Edits to a minibinder against a PTS sugar transporter subunit

The target is PTS sugar transporter subunit IIA from Varibaculum, possibly one domain of the full protein.

Target sequence: MTALSILAPLSGEVIPVTAVPDPVFSQKMLGQGMAIRPLVQVQSVLSPVSGKIIKLFKTGHAFALVGEANSLEVLVHVGLDTVGLKGVGFQQLLREGDEVRAGQPVVKVDIPRLVALKKDPITPVVFIGRNQVAAVDFTPGTVQAGTPLCQITLQANR

Starting binder sequence: LEAFMRAFRATYAEMMERYDRSPGGDRARLRKEMFMFSLDFLEEYEELQHLERLEEEEEEEEEEQ

This is the structural model for those sequences.
């Protein structure tokens, strides 16, 4: 069993992914994970792993990476229904295809702006490789961006 | 939306079965395909969900008039 350490992309409160009010996340359709209810302040959304940005959604509200460690597939999705903002509140700091270090800023988000626009800023962090991930161990409660968020246990004999 | 999610689950399950049967050399490619399929699903799901919300807003405006 291999365990990987993942950094928090935002400062806020860590909660179970099942508490996200969208079935695609709460029913783990995309995989296991958790969510962060971010502090309501302007934040830079940090990469949770070192690796490569495989997709940066054109509105800047979400990005997906392949980590250099064991090719871990990670999605960070800022807020719900934030695609409808058409990029308002998001500033892309990197581009799709860029190499990235754990803790490196990827997108700057104006969380207060999202809240003013009536969007839930809850941010799922999902590990998409369901056939590779045996467990996601995290501690509910307060987390600071760039500090350890969780431990990923990989499947044996995958 | 429900039909779209159901179709995703069915297709993803088929991809997982194919992955489980595959020789080790093909698994990296299949993982990438499954990864991209999930991301493409999410992107389309969000657009459909947004369009449904816009329709609901238009219906509410008509009722208020």
């Amino acid at each position: 069993m291999t365990a990987l350490s993942i950094l928090a992309p935002l400062s806020g409160e860590v909660i179970p992914v099942t508490a996200v009010p969208d079935p695609v996340f709460s029913q783990k359709m995309l995989g296991q994970g958790m969510a962060i209810r971010p502090l309501v302040q302007v934040q830079s959304v940090l990469s949770p792993v070192s690796g490569k940005i495989i997709k940066l959604f054109k509105t800047g509200h979400a990005f997906a990476l392949v980590g250099e460690a064991n090719s871990l597939e990670v999605l960070v999705h800022v807020g719900l229904d934030t695609v409808g903002l058409k990029g308002v509140g998001f500033q892309q700091l990197l581009r799709e295809g860029d190499e990235v270090r754990a803790g490196q800023p990827v997108v700057k988000v104006d969380i207060p702006r999202l809240v003013a626009l009536k969007k839930d800023p809850i941010t799922p962090v999902v590990f998409i490789g369901r056939n590779q991930v045996a467990a996601v161990d995290f501690t509910p409660g307060t987390v600071q961006a760039g500090t350890p968020l969780c431990q990923i246990t990989l499947q044996a004999n995958r | 939306l429900e039909a779209f999610m159901r179709a995703f689950r069915a297709t993803y399950a088929e991809m997982m079965e194919r992955y489980d049967r595959s020789p080790g050399g093909d698994r990296a490619r299949l993982r990438k395909e499954m990864f991209m399929f999930s991301l493409d699903f999410l992107e389309e799901y969000e657009e459909l969900q947004h369009l449904e919300r816009l329709e609901e807003e238009e219906e509410e405006e008509e009722e208020e008039q």

Every structure and every binding effect described here was computed, not measured, so experiments could turn out differently.

The first variant carried M16Q+E46D and was compared with the starting design, which served as the first parent sequence. M16, on the binder's helix 1, rested against the target's N131. E46, on helix 2, hydrogen-bonded to the target's H61 and H77 and also packed against V83. Of the two, the parent sequence and the M16Q+E46D variant, the better predicted binder was the variant, so both edits were carried forward. Q16 now hydrogen-bonded to N131, while D46 kept its hydrogen bonds to both histidines despite being one carbon shorter. A likely contribution is the polar match between Q16 and N131, though the two edits were not separated.

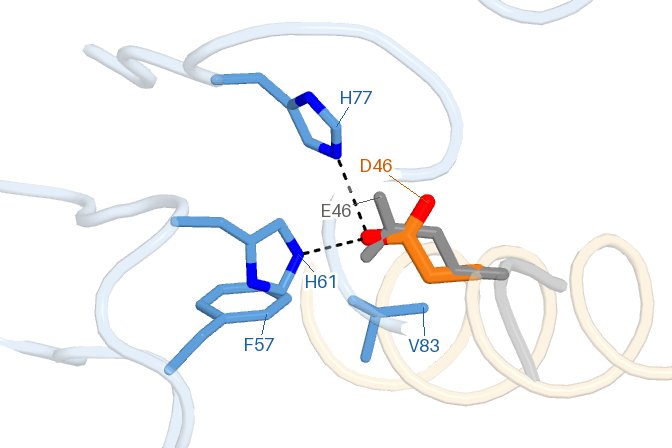
E46D on the binder, with target residues F57, H61, H77 and V83; the old side chain is gray, the new one orange and the target blue. Each close-up shows one of several predicted models, with close polar atoms joined by dashes; a bond that most other predictions lack is treated as absent in the text.

The next variant carried F35Y+S38K+L42Q, all on helix 2. In the parent sequence, F35 packed among the target's I54, A64, V66, E73 and I128. S38 sat at the edge of L30 and I128, and L42 filled a greasy patch made by L30, F57, L75 and H77. F35Y+S38K+L42Q in the binder: predicted to be a much poorer binder than the parent sequence, which stayed in place. The model did not settle on a reliable placement for this variant, so its new contacts cannot be read. All three edits added polarity beside mostly nonpolar target residues, which may be why the complex suffered.

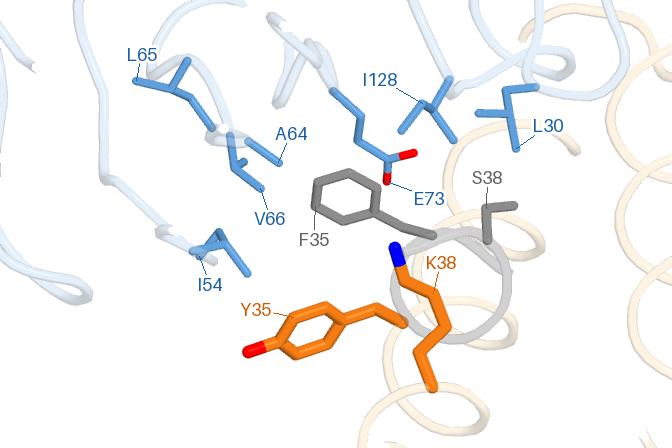
F35Y and S38K, with the variant laid onto the earlier design's pose, near target residues L30, I54, A64, L65, V66, E73 and I128.

Y12E+D46W came next. Y12, on helix 1, lay against the target's R130, and D46 held H61 and H77 by hydrogen bonds. Y12E+D46W was predicted to be strongly unfavorable for binding, and the parent sequence was kept. E12 did form a salt bridge with R130, and W46 spread over F57, H61, A62, L75 and H77. However, the hydrogen bonds to the histidines were gone, and M5 lost its contacts with P23 and V24. The likeliest reason is that a large, mostly nonpolar ring could not replace the small acid between two histidines.

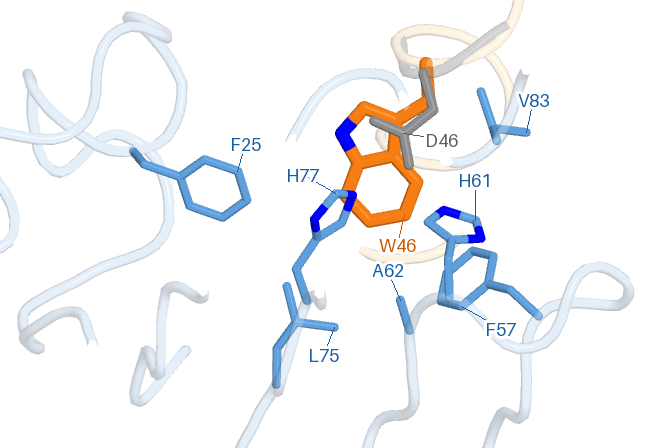
D46W on the binder, with target residues F25, F57, H61, A62, L75, H77 and V83.

Another helix 2 variant combined F35V+M36Q+E43F. F35 packed into the I54, A64, V66, E73 and I128 patch, M36 touched I54, and E43 paired with the target's K55 while resting on F57. The affinity of this variant, set against the parent sequence, was predicted to come out even, so the parent sequence did not change. V35 kept only E73 and I128, Q36 had no lasting contact, and F43 still lay on F57 without the salt bridge. The contacts show mainly losses, so they do not explain why the prediction held level.

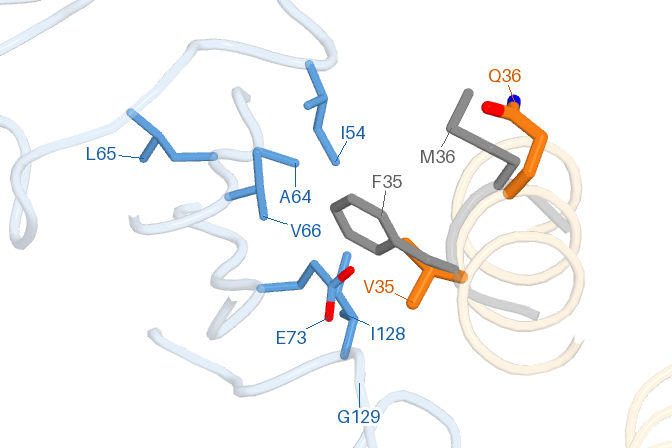
F35V and M36Q on the binder, with target residues I54, A64, L65, V66, E73, I128 and G129.

F8Y+K32R followed. F8, on helix 1, packed on the target's M29 and L30, while K32, on helix 2, only grazed E73. Put simply, F8Y+K32R was predicted to make this binder stick to the target just as before, and the parent sequence stayed. Y8 still covered M29 but no longer reached L30, and R32 remained at the fringe, near V66 and E73. Tyrosine keeps phenylalanine's aromatic ring, which probably explains why M29 stayed covered.

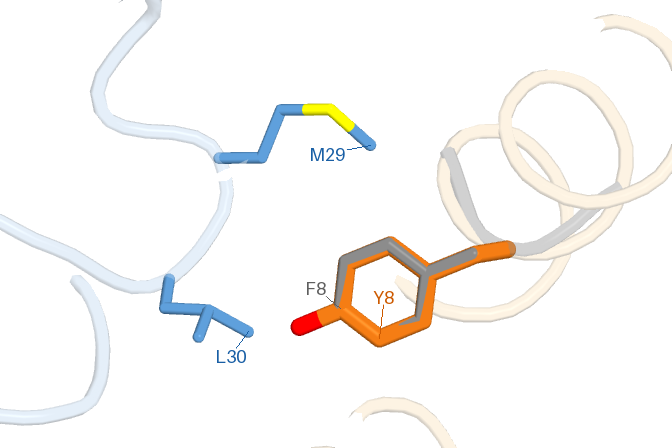
F8Y on the binder, with target residues M29 and L30.

The next variant was E43F+D46L. E43 held K55 through a salt bridge, and D46 hydrogen-bonded to H61 and H77. Owing to E43F+D46L, the complex was expected to weaken, and the parent sequence was retained. F43 rested on F57, and L46 touched only H77. L42 also lost its contacts with F57 and H77. Leucine cannot form the hydrogen bonds that aspartate made with the histidines, which probably contributed to the loss.

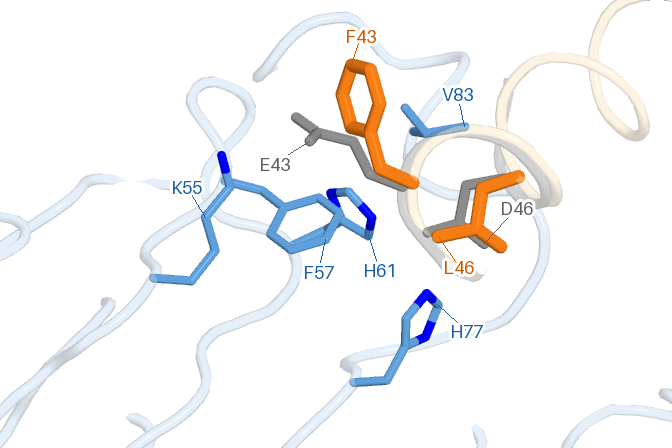
D46L and E43F on the binder, with target residues K55, F57, H61, H77 and V83.

M5I+R31Q changed one residue on each helix. M5, on helix 1, touched the target's P23, V24 and M29, and R31, on helix 2, lay against Q132. Of the two, the parent sequence and the M5I+R31Q variant, the better predicted binder was the parent sequence. I5 kept only M29, whereas Q31 gained hydrogen bonds to E73 and N131. Isoleucine's shorter reach may account for the lost contacts at position 5, but the gains and losses together leave the source of the decline unclear.

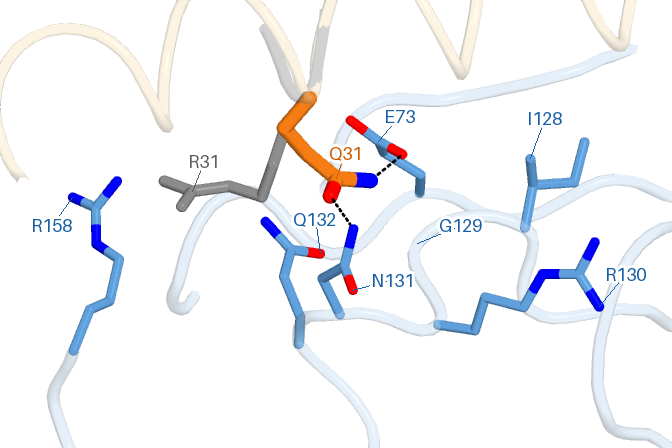
R31Q on the binder, with target residues E73, I128, G129, R130, N131, Q132 and R158.

E43Y+H50R was next. E43 paired with K55 and touched F57, and H50, farther along helix 2, sat on the target's G84. E43Y+H50R in the binder: predicted to be a poorer binder than the parent sequence, which was kept. Y43 held on to F57 but not the salt bridge. R50 covered V83 and G84, but came close to K86. Two positive charges near each other repel, a plausible part of the cost.

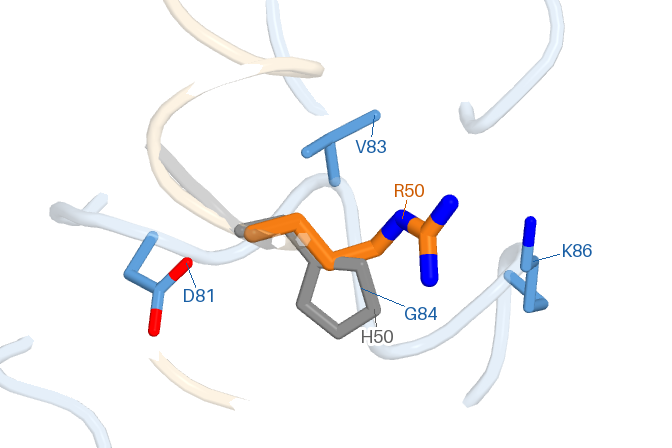
H50R on the binder, with target residues D81, V83, G84 and K86.

The following variant carried R9L+K32E+D46F. R9, on helix 1, hydrogen-bonded to the target's Q27 and packed on M29. K32 skimmed E73, and D46 held the two histidines. R9L+K32E+D46F was predicted to be strongly unfavorable for binding, so the parent sequence stayed. L9 kept M29 but lost Q27, E32 now placed a negative charge near E73, and F46 packed on F25 and H77. As a nonpolar ring, F46 could not replace the aspartate's hydrogen bonds, which likely hurt, although the other two edits may have added to the damage.

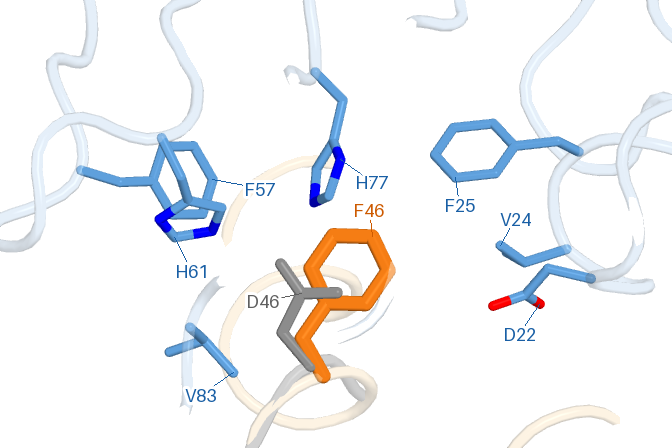
D46F on the binder, with target residues D22, V24, F25, F57, H61, H77 and V83.

M5F+Y12F+R31Y brought in three aromatic residues. M5 covered P23, V24 and M29, Y12 lay on R130, and R31 lay on Q132. The affinity of this variant, set against the parent sequence, was predicted to come out far behind, and the parent sequence was retained. Yet F5 and F12 kept the same target partners, and Y31 reached E73, G129, N131 and Q132, with a hydrogen bond to Q132. The listed contacts do not explain so large a drop, a reminder that more contacts need not mean better predicted binding.

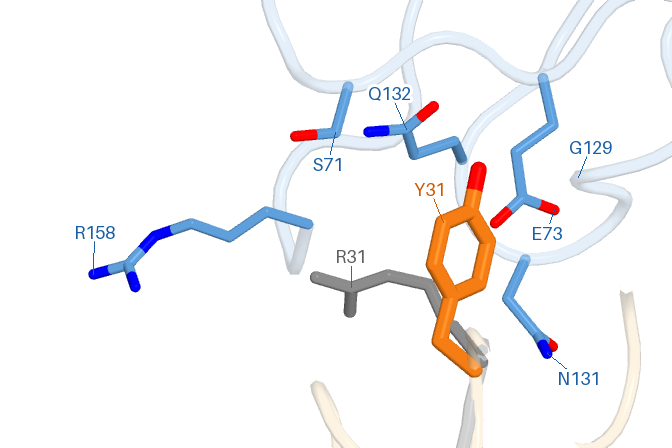
R31Y on the binder, with target residues S71, E73, G129, N131, Q132 and R158.

M5I+F8Y+D26E came next. M5 touched P23, V24 and M29, F8 packed on M29 and L30, and D26, at the start of helix 2, had no steady contact with the target. Put simply, M5I+F8Y+D26E was predicted to make this binder stick to the target just as before, so nothing was carried forward. I5 and Y8 both kept M29 while losing their other partners, and E26 still made no contact. All three replacements stayed close in character to the originals, which may be why the change was tolerated.

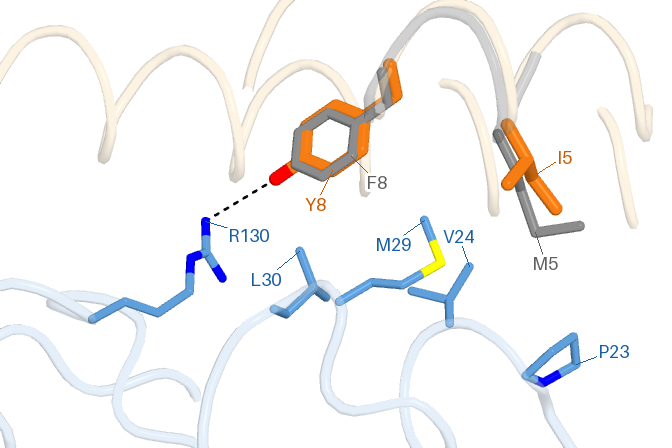
M5I and F8Y on the binder, with target residues P23, V24, M29, L30 and R130.

The next variant combined F8Y+A28R+Q49N. F8 packed on M29 and L30, A28 had no steady target contact, and Q49, on helix 2, hydrogen-bonded to the target's D22. Owing to F8Y+A28R+Q49N, the complex was predicted to strengthen, and all three edits joined the parent sequence. Y8 kept M29, R28 still touched nothing steadily, and N49 only brushed D22. The unedited H50 gained a hydrogen bond to D81, but it had done so in weaker variants too. The contacts therefore do not show which edit helped.

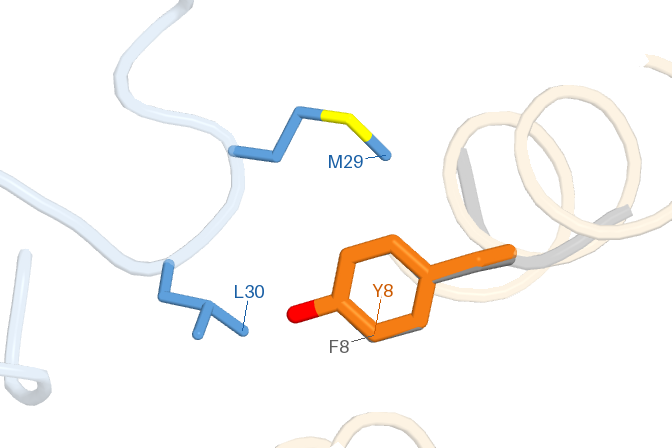
F8Y on the binder, with target residues M29 and L30.

With Y8, R28 and N49 now in the parent sequence, R31Q+E47I was introduced. R31 lay on Q132, and E47 skirted V83. Of the two, the parent sequence and the R31Q+E47I variant, neither was predicted to be the better binder, and the parent sequence stayed. Q31 hydrogen-bonded to E73 and N131, Y8 gained a hydrogen bond to the backbone of M29, and F41 lost L30. I47 stayed at the edge of V83. Glutamine's polar side chain suits E73 and N131, which may have offset the loss of Q132.

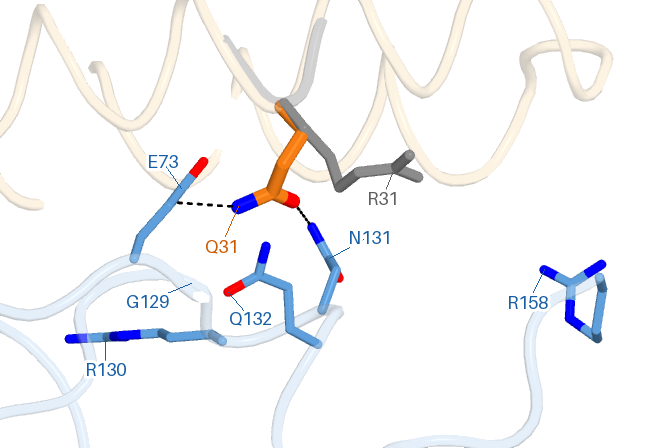
R31Q on the binder, with target residues E73, G129, R130, N131, Q132 and R158.

M34V+L42M+Y45D altered three helix 2 positions. M34 brushed N131, L42 filled the patch of L30, F57, L75 and H77, and Y45 hydrogen-bonded to D22 while packing on V24. M34V+L42M+Y45D in the binder: predicted to be a much poorer binder than the parent sequence, which was kept. M42 held every partner L42 had, and V34 lost its slight contact. D45 still touched V24 but sat near D22, where two negative charges would repel. That is a likely part of the loss.

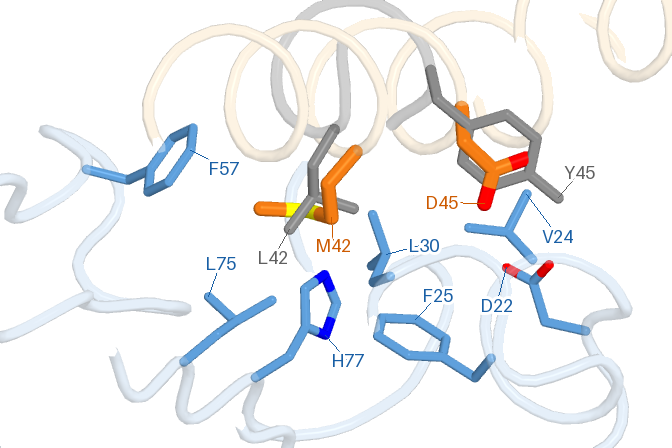
L42M and Y45D on the binder, with target residues D22, V24, F25, L30, F57, L75 and H77.

Next came R9E+R27A+E43M. R9 hydrogen-bonded to Q27 and packed on M29, R27 grazed N157, and E43 paired with K55 beside F57. R9E+R27A+E43M was predicted to be neutral for binding, and the parent sequence stayed. E9 kept M29 and formed a salt bridge with R130, A27 touched nothing, and M43 packed on K55 and F57. The new pairing of opposite charges at R130 may have made up for the one lost at K55.

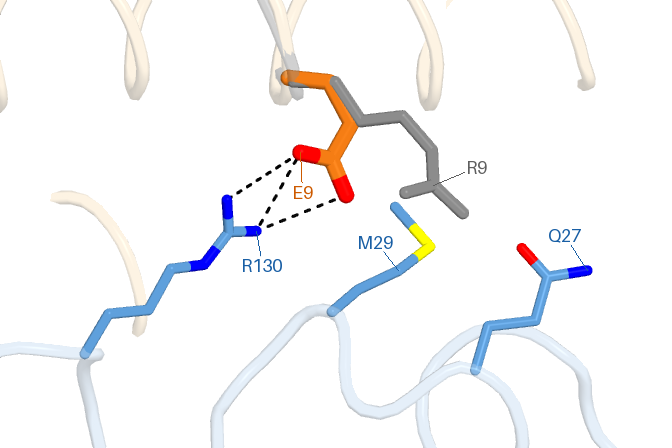
R9E on the binder, with target residues Q27, M29 and R130.

M5R+S22A+E64Q followed. M5 covered P23, V24 and M29, while S22, in the loop between the helices, and E64, near the end of the chain, made no steady contact. The affinity of this variant, set against the parent sequence, was predicted to come out even, so the parent sequence was kept. R5 touched the same three target residues, and the other two positions remained clear of the target. Arginine has a long carbon chain before its charge, which probably let it pack much as methionine did.

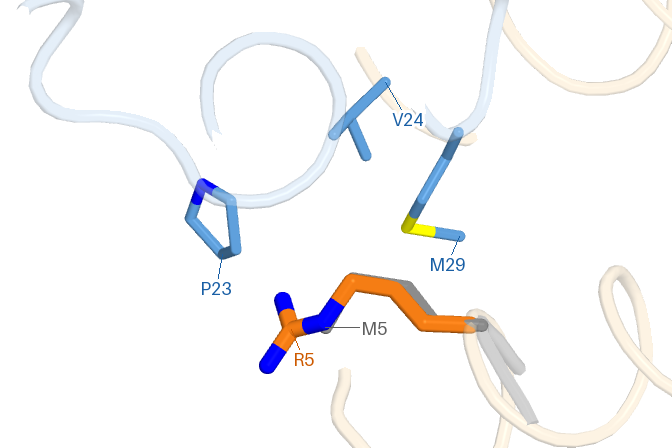
M5R on the binder, with target residues P23, V24 and M29.

The next variant was R27G+F41W+L42K. R27 grazed N157, F41 packed on V24, M29 and L30, and L42 occupied its greasy patch. Put simply, R27G+F41W+L42K was predicted to make this binder stick to the target less tightly, and the parent sequence was retained. W41 lost L30. K42 formed a salt bridge with D22, but Y45 lost its contacts with that same residue. A charged lysine is poorly suited to largely nonpolar surroundings, a possible reason the new salt bridge did not pay off.

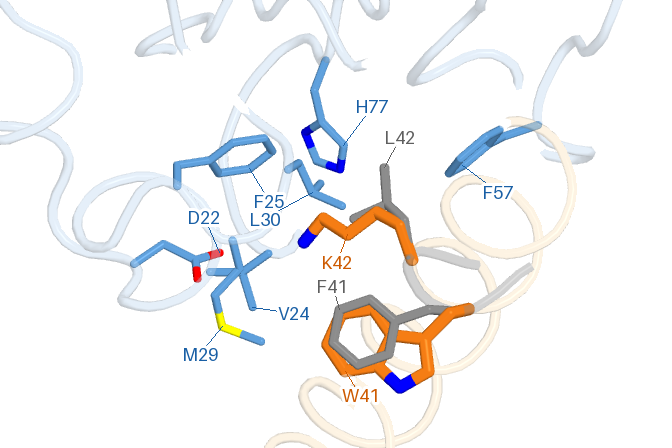
L42K and F41W on the binder, with target residues D22, V24, F25, M29, L30, F57 and H77.

R31K+M34H+F41V came next. R31 lay on Q132, M34 brushed N131, and F41 covered V24, M29 and L30. Owing to R31K+M34H+F41V, the complex was predicted to weaken greatly, leaving the parent sequence unchanged. K31 gained a salt bridge with E73 and hydrogen bonds to Q132 and the backbone of S71, while H34 stayed marginal, near I128. V41 lost all steady contact. Valine is much smaller than phenylalanine, so an unfilled space at position 41 is a reasonable suspect.

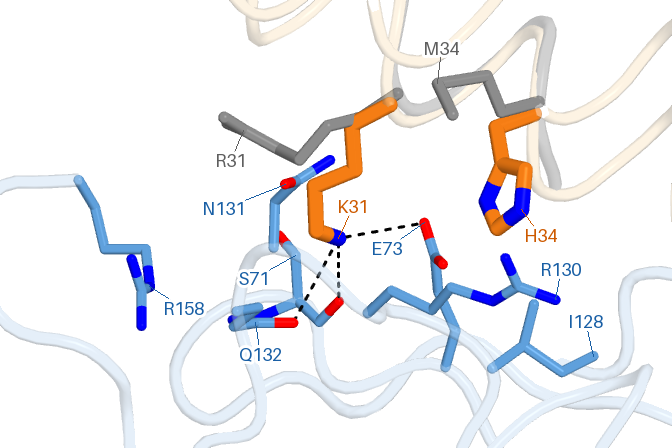
R31K and M34H on the binder, with target residues S71, E73, I128, R130, N131, Q132 and R158.

Then came L42F+Y45R. L42 packed on L30, F57, L75 and H77, and Y45 hydrogen-bonded to D22 and rested on V24. Of the two, the parent sequence and the L42F+Y45R variant, the better predicted binder was the parent sequence, by a wide margin. F42 kept all of L42's partners and added V24 and F25, while R45 formed a salt bridge with D22. Elsewhere, M5 lost P23, R9 lost Q27 and F41 lost V24. Those losses may reflect the larger ring at position 42 disturbing its surroundings, but the contacts do not prove it.

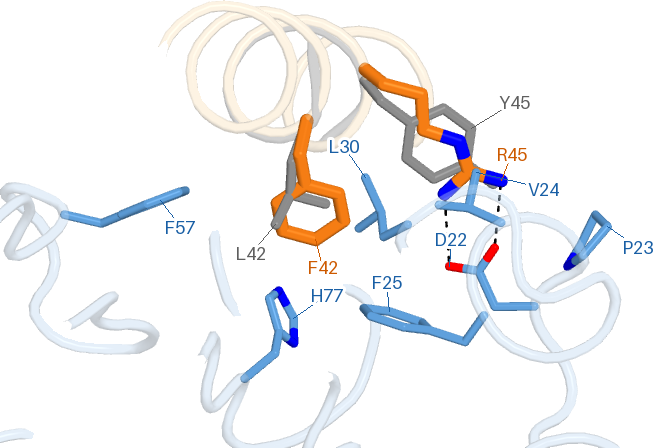
L42F and Y45R on the binder, with target residues D22, P23, V24, F25, L30, F57 and H77.

The best design overall was therefore the parent sequence from the F8Y+A28R+Q49N step. It differs from the start by F8Y, M16Q, A28R, E46D and Q49N, and is predicted to bind better than the starting design.

Final binder sequence: LEAFMRAYRATYAEMQERYDRSPGGDRRRLRKEMFMFSLDFLEEYDELNHLERLEEEEEEEEEEQ

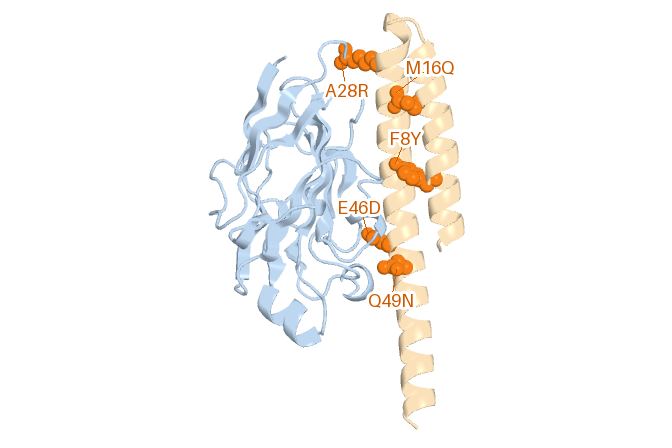
The whole final complex, with the target pale blue, the binder pale orange and the side chains that differ from the start shown as orange spheres.

Taken together, the predictions favor a binder whose helix 2 carries most of the interface. Position 46 wants a small acid that can hydrogen-bond to the target's H61 and H77. Tryptophan, leucine and phenylalanine there all came with weaker predictions, though always alongside other edits. Position 42 favors leucine against L30, F57, L75 and H77, and every variant that replaced it fared worse. Since methionine and phenylalanine kept those contacts, and other edits were always present, the blame is uncertain. Position 45 favors tyrosine, which joins a hydrogen bond to D22 with packing on V24. Aspartate and arginine there both accompanied large losses, each with a change at 42. Position 41 favors phenylalanine over V24, M29 and L30, with valine looking riskiest.

Other positions seem more forgiving. Position 8 accepts tyrosine over M29, and position 5 tolerated isoleucine or arginine in some combinations. Position 43 survived losing its salt bridge with K55 in two variants, and valine at position 35 was tolerated once. Glutamine at position 16 suits N131. At position 50, histidine near D81 and G84 looks safer than arginine, which approaches K86. The main things to avoid are nonpolar replacements beside the two histidines, like charges facing each other, and the assumption that an added salt bridge or a wider contact surface will by itself improve binding.